How can a small protein grip a surface where a few exposed hydrophobic side chains lie among glutamines and charged residues? This largely helical site on precorrin-2 dehydrogenase from Priestia megaterium poses that problem: covering nonpolar groups is favorable, but polar groups that lose water need new partners. The binder is an 89-residue miniprotein that faces the site with a β-sheet.

Target sequence: MYTVMLDLKGRSVLVVGGGTIATRRIKGFLQEGAAITVVAPTVSAEINEWEAKGQLRVKRKKVGEEDLLNVFFIVVATNDQAVNKFVKQHIKNDQLVNMASSFSDGNIQIPAQFSRGRLSLAISTDGASPLLTKRIKEDLSSNYDESYTQYTQFLYECRVLIHRLNVSKSRKHELLTEIIDDQYRLSLVKQREFLQQIEKYK

Starting binder: RKKYYASKRVRFEYGGNLVTVWIQIYDNGDGTATVYVAAIIKPSSSSSSSSSSSSPSGQRVLRFDFRIRKADLSIERIIERVKREIDKQ

Computed backbone of the complex, before any changes:
């Protein structure tokens, strides 16, 4: 299994199923700005609420072949084996498909994951232990706390500004290295002082 | 000398955006405090604006500081100041 990060912003995502599995997957996709369509005869109360707020589209029917066309990412979020078989028979060789079934026939695995602004972490044991995966995610979430959200934005801003400076590559490296430190992560004052310093070089 | 006084993180919706604010407050020692703000402003998931222009740079960043009397210091006043700074953009 090769690890990649998918940019779902504005991308079409089809969720097949409307139960607990589907609801859990949709929460993540909404945070990523995906264009979500749900196909299921019935859907959970949460999915109804998201539809009512205009956050996704619901087709209240069984999945058909027409629903699978022109979709960037297909997520089969049901244990219904007839549905899983139907989707497998009609997906194209070049489509991205996640199957929630324990007998996964898809080509995409959705790992345990969390983000802190521009920092993204994905954890998978490839089915060896969901419990270990959960424990590792909890440990990483504690160590890389919410301060990383604004800190990674600070690092990004600095990177853009530093790359534009008319100084040596060695000096750029020194500046980029300096800001990898808790003094910058934990202090808005230190961040502001550094940003002001490098902006004066223009 | 300025001494670290308090830190807070606040999240709210404003103008169709989800705003997350990091606040650090320093006591100036003269009855005033200096408030440092970093805010990240993202389109709300309920916003219909420009999903077709889903650029990686869809968020905005706002940084500023201000001085305030400690007697006037409140989270509500800081949030109102953040909203005013957003509106200047």

All structures here, and all judgments of whether a mutation strengthens, weakens or preserves binding, are computed rather than measured. Each variant mutates the best binder so far, called the parent sequence, and is compared with it.

## Variant 1: positions 22 and 24

Trp22 to Phe and Gln24 to Glu, both in strand 2, leave predicted affinity about the same. In the parent, Trp22 rests against target Thr149 and Gln150, while Gln24 hydrogen-bonds to the target backbone at Leu186 and Leu188. The variant cannot be placed reliably, so contacts cannot explain the tie. Neither mutation is kept.

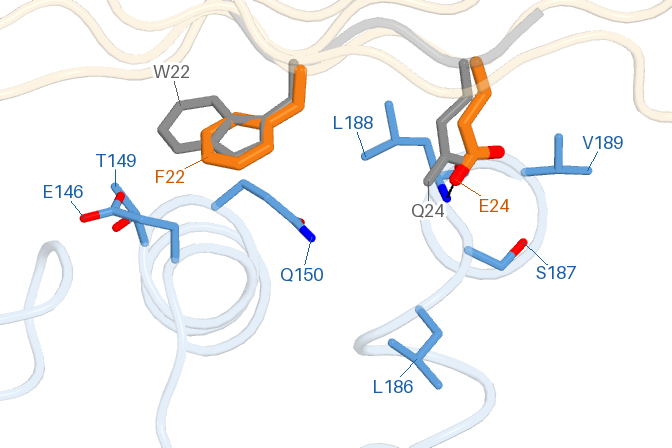
Trp22 to Phe and Gln24 to Glu, with old side chains gray, new ones orange, and target residues including Thr149, Gln150 and Leu188 blue. Dashes in these pictures mark polar contacts in a single prediction; the text goes by what most predictions agree on, which may be fewer bonds.

## Variant 2: position 9

With Arg9 to His in strand 1, predicted affinity is slightly higher. Arginine lies against target Glu146, whereas the shorter histidine only grazes it, so the contacts offer no clear reason for the gain. His9 enters the parent sequence.

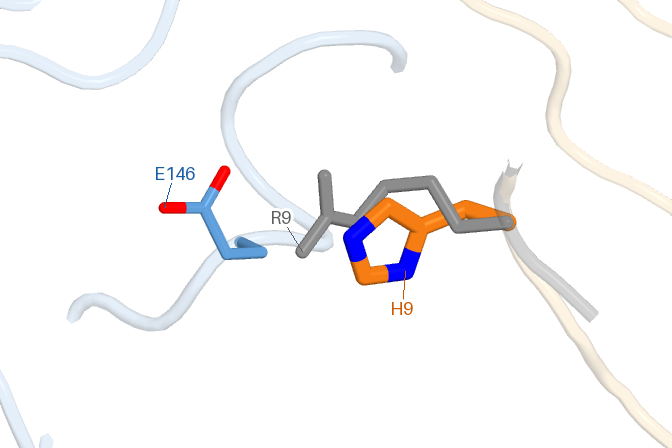
Arg9 to His, beside target Glu146.

## Variant 3: positions 24 and 56

Gln24 to Leu, paired with Pro56 to Gln in a loop, gives far lower predicted affinity and is discarded. No dependable model of the complex emerges. Leucine cannot make Gln24's side-chain hydrogen bonds to the target backbone, a plausible cause, although replacing Pro56, which touches target Lys9, may also matter.

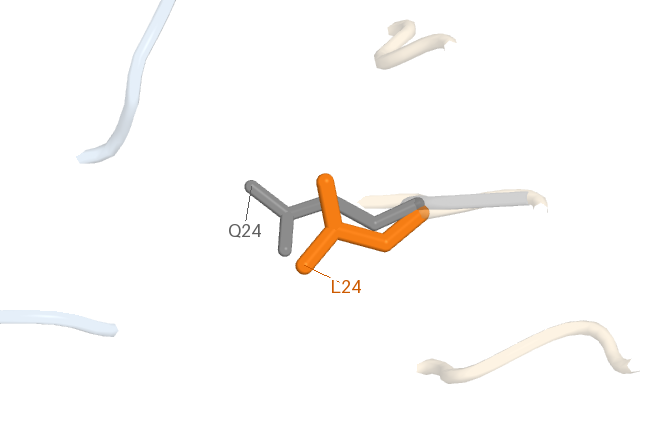
Gln24 to Leu, with the old binder laid onto the new pose and no target residue near enough to draw.

## Variant 4: positions 36 and 38

Strand 3 receives Tyr36 to Val and Ala38 to Met, and predicted affinity is higher. Valine preserves tyrosine's contacts with target Leu188 and Val189. Where alanine reaches only target Leu188, methionine also meets Gln150 and Gln153, suggesting that its long, flexible chain fills space between them. The binder also shifts on the target, and neither mutation can be credited alone. Both are carried forward.

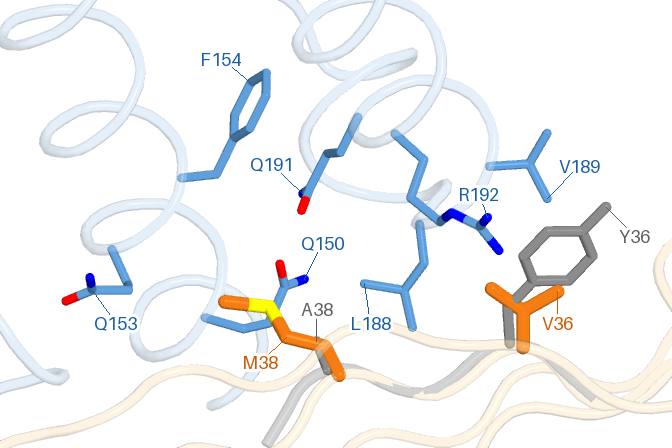
Ala38 to Met and Tyr36 to Val, with target Gln150, Gln153, Leu188 and Val189.

## Variant 5: positions 40 and 56

Ile40 to Phe in strand 3, together with Pro56 to Asp, lowers predicted affinity, so the parent stands. Phe40 keeps target Gln153 and adds Gln150, and Asp56 forms a salt bridge with target Arg118, which proline only brushes. Elsewhere, however, binder Val36 loses target Val189, and binder Gln59 loses its hydrogen bond to target Gln153. Local gains may come at the expense of the wider fit.

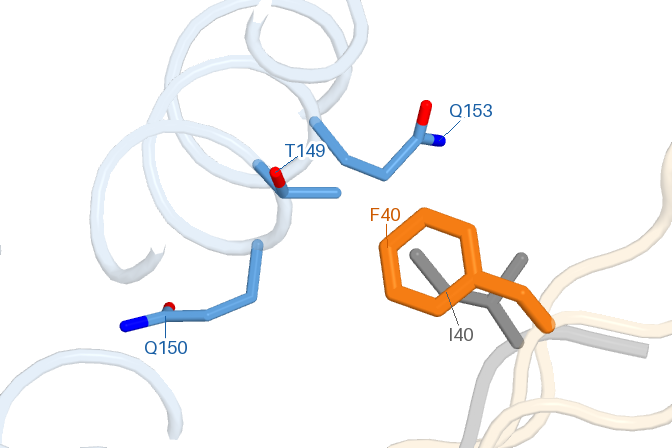
Ile40 to Phe, near target Thr149, Gln150 and Gln153.

## Variant 6: positions 24, 40 and 63

Combining Gln24 to Glu, Ile40 to Phe and, in strand 4, Arg63 to Trp gives lower predicted affinity. The binder repositions, with Glu24 still hydrogen-bonding to target backbone and both aromatic residues touching more of the site. Yet Trp63 gives up arginine's salt bridge to target Glu157, and extra packing may not repay that loss. All three mutations are dropped.

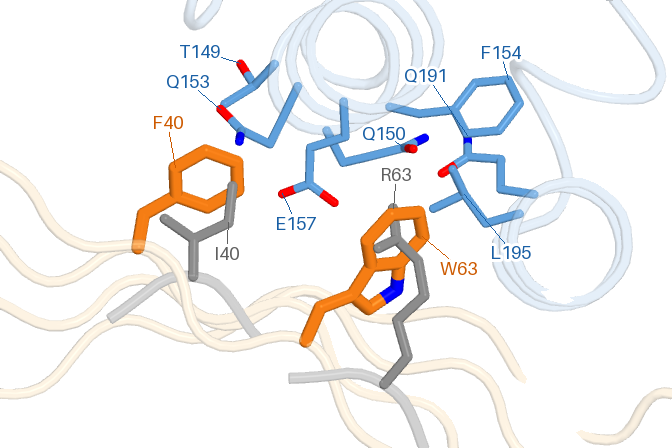
Arg63 to Trp and Ile40 to Phe, with target Gln153, Phe154, Glu157 and Leu195.

## Variant 7: positions 40, 56 and 63

When Ile40 to Phe, Pro56 to Asp and Arg63 to Trp come together, predicted affinity is far lower, and the parent is retained. The binding geometry is too uncertain to read. Only Trp63 separates this sequence from variant 5, however, so it appears harmful in this background, probably because it cannot pair with the charge of target Glu157.

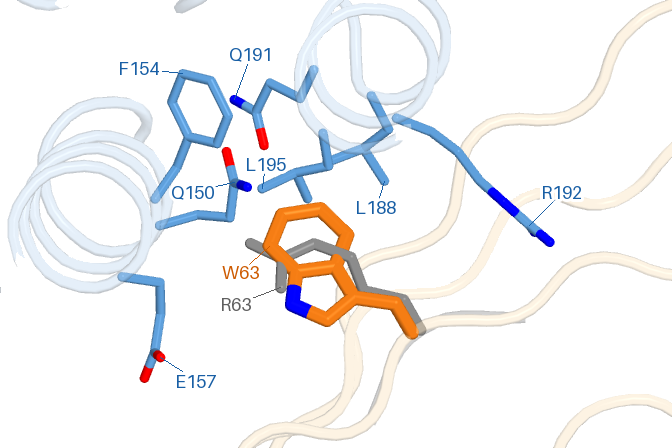
Arg63 to Trp, with target Phe154, Glu157, Gln191 and Leu195.

## Variant 8: position 54

The loop mutation Ser54 to Tyr leaves predicted affinity essentially unchanged and is not kept. Serine has no lasting partner, while tyrosine hydrogen-bonds to target Asp7 and lies against target Glu32. Serine-rich loops tend to be mobile, so the cost of ordering this one may cancel the benefit.

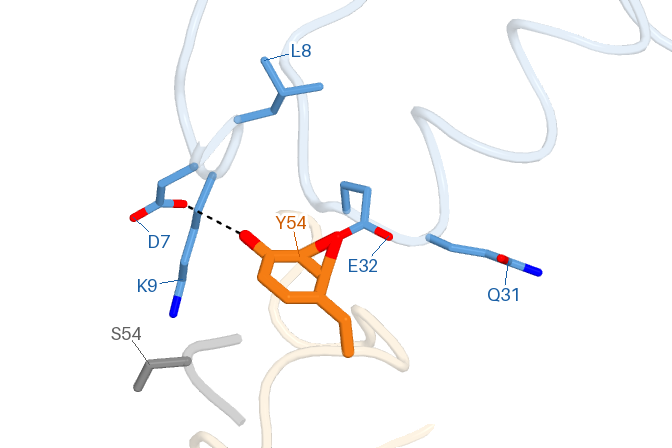
Ser54 to Tyr near target Asp7 and Glu32, with the old binder laid onto the new pose.

## Variant 9: positions 22, 37 and 53

After Trp22 to Phe, Val37 to Trp and Ser53 to Asp, predicted affinity holds about level. Phe22 retains target Thr149 and Gln150 and adds Glu146. Position 37 in strand 3 hardly reaches target Leu188 with either side chain. In the loop, Asp53 gains a salt bridge to target Lys9, but binder Gln59 loses its bond to target Gln153. These effects may offset one another, and the parent stays.

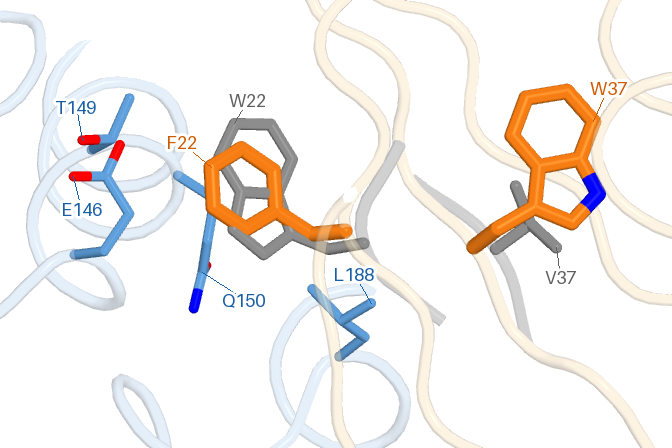
Trp22 to Phe and Val37 to Trp, with target Glu146, Thr149, Gln150 and Leu188.

## Variant 10: positions 53 and 59

Two loop mutations, Ser53 to Tyr and Gln59 to Leu, yield slightly higher predicted affinity, and both are adopted. Position 53 has no persistent contact before or after. Leu59 gives up glutamine's hydrogen bond to target Gln153 and scarcely meets that residue. The bond seems dispensable, but the gain is unexplained.

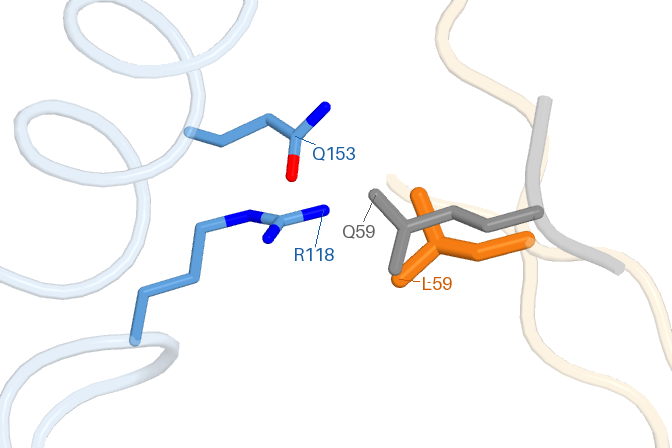
Gln59 to Leu, with target Arg118 and Gln153.

## Variant 11: positions 38 and 63

Met38 to Thr with Arg63 to Tyr sends predicted affinity far lower, and neither is kept. There is no trustworthy structure to inspect. Threonine is probably too short to span target Gln150, Gln153 and Leu188 as methionine does, and neutral tyrosine cannot form the salt bridge to target Glu157. Either loss, or both, could be responsible.

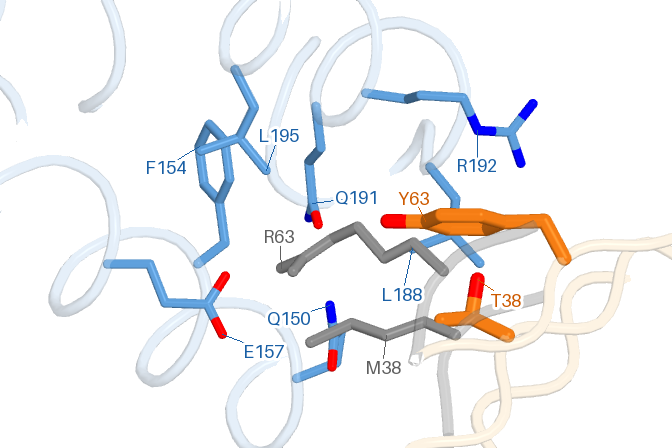
Met38 to Thr and Arg63 to Tyr, with target Gln150, Glu157, Leu188 and Leu195.

## Variant 12: positions 22, 24 and 56

With Trp22 to Phe, Gln24 to Glu and Pro56 to Asp, predicted affinity is slightly higher. Phe22 again adds target Glu146. Glu24 keeps the hydrogen bond to the backbone of target Leu188 but not Leu186, consistent with a carboxylate that accepts hydrogen bonds but cannot donate them. Neither residue at position 56 engages the target steadily. The strand 2 pair is neutral in variant 1, so the small gain may depend on Asp56 or the changed parent. All three join the parent sequence.

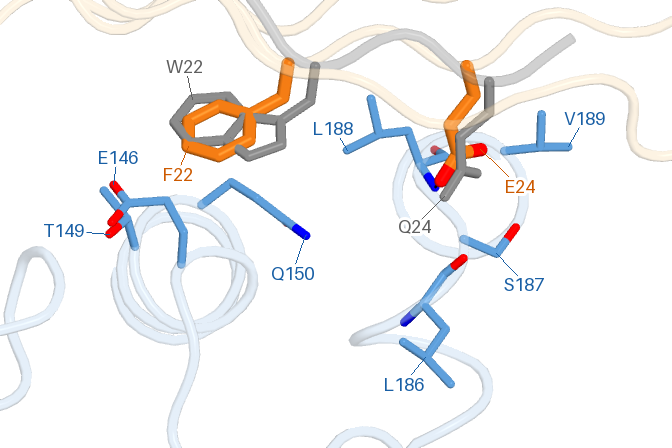
Gln24 to Glu and Trp22 to Phe, with target Glu146, Gln150, Leu186 and Leu188.

## Variant 13: positions 11, 22 and 26

Arg11 to Thr, Phe22 to Trp and Tyr26 to Met make little difference to predicted affinity and are set aside. Strand 1 loses Arg11's salt bridge to target Glu146. In strand 2, Trp22 trades target Glu146 for Leu188, and Met26 covers target Val189 as tyrosine does. The salt bridge may contribute little, or new hydrogen bonds elsewhere may compensate.

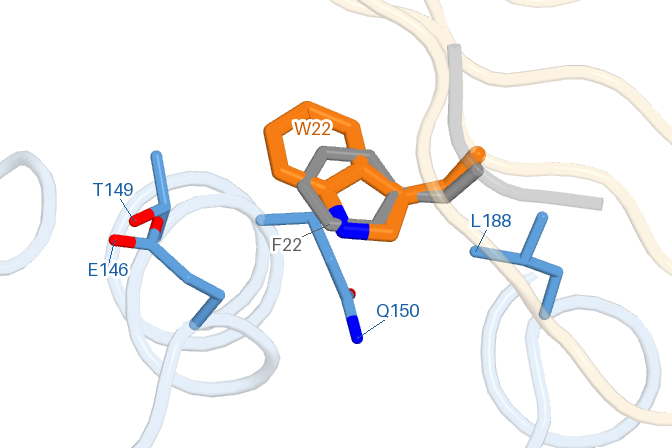
Phe22 to Trp, with target Glu146, Thr149, Gln150 and Leu188.

## Variant 14: positions 1 and 40

For Arg1 to Gln plus Ile40 to Leu, predicted affinity is about the same, and the parent remains. The binder's first residue has no regular partner either way. Leu40 keeps target Gln153 but loses Thr149, suggesting that a similarly sized aliphatic side chain is tolerated.

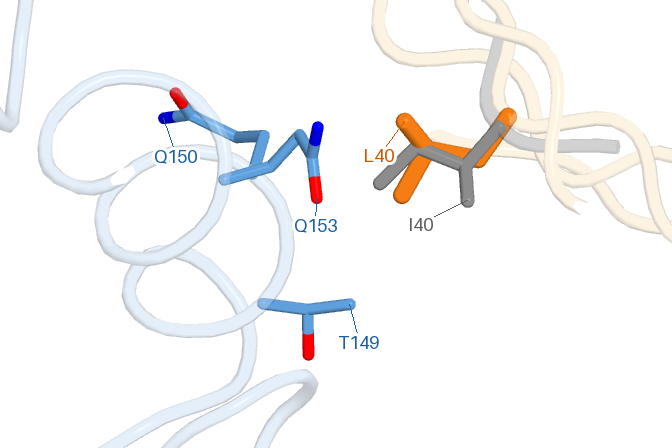
Ile40 to Leu, near target Thr149, Gln150 and Gln153.

## Variant 15: positions 40 and 61

Ile40 to Ser and, in strand 4, Val61 to Tyr give much lower predicted affinity and are rejected. Both parent residues sit against target Gln153, with Ile40 also covering target Thr149. The variant has no reliable placement. Serine may remove useful nonpolar surface, while tyrosine may crowd the helix.

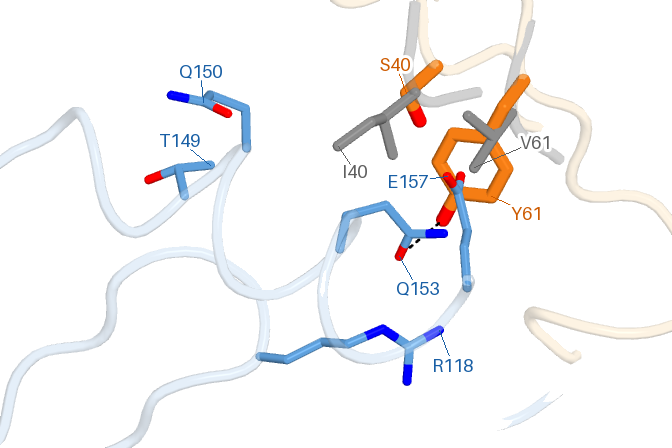
Val61 to Tyr and Ile40 to Ser, with target Thr149, Gln153 and Glu157.

## Variant 16: positions 3, 56 and 59

The loop mutations Lys3 to Ser, Asp56 to Leu and Leu59 to Gln leave predicted affinity roughly unchanged. Position 3 stays unengaged, Leu56 gains contact with target Tyr156, and Gln59 restores the hydrogen bond to target Gln153. Again, added loop contacts bring no evident benefit, and the mutations are not kept.

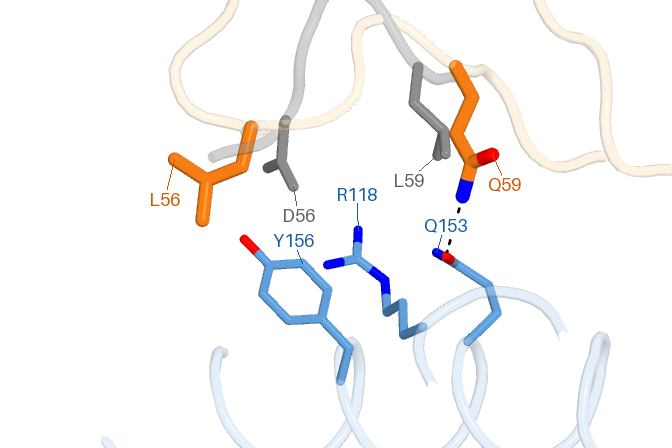
Leu59 to Gln and Asp56 to Leu, with target Arg118, Gln153 and Tyr156.

## What the target wants

The best design overall is variant 12: RKKYYASKHVRFEYGGNLVTVFIEIYDNGDGTATVVVMAIIKPSSSSSSSSSYSSDSGLRVLRFDFRIRKADLSIERIIERVKREIDKQ

It carries Arg9 to His, Trp22 to Phe, Gln24 to Glu, Tyr36 to Val, Ala38 to Met, Ser53 to Tyr, Pro56 to Asp and Gln59 to Leu. Its predicted affinity is far higher than the starting binder's, though the interface is modelled with only moderate confidence.

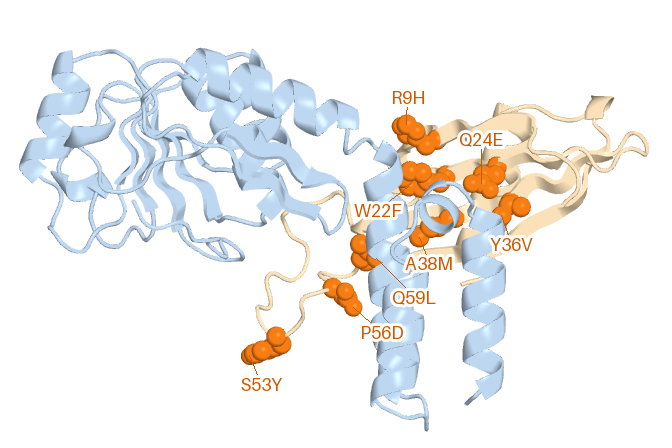
The whole final complex, with the target pale blue, the binder pale orange and side chains that differ from the start as orange spheres.

The predictions favor a sheet with a nonpolar center: Met38 spanning target Gln150, Gln153 and Leu188, Val36 on target Leu188 and Val189, and aliphatic residues at binder positions 40 and 61 against target Gln153. An aromatic ring at binder position 22 covers target Thr149 and Gln150, and tyrosine or methionine at 26 covers target Val189.

Around this center, they favor polar partners: glutamine or glutamate at binder position 24 for the target backbone, and Arg63 for target Glu157. Binder Asp65 pairs with target Arg192, though its contribution is untested.

The predictions disfavor variants with an aromatic residue at 63, leucine at 24, threonine at 38, serine or phenylalanine at 40, or tyrosine at 61, although these warnings all come from combined mutations. Preserving the sheet's fit appears to matter more than adding loop contacts.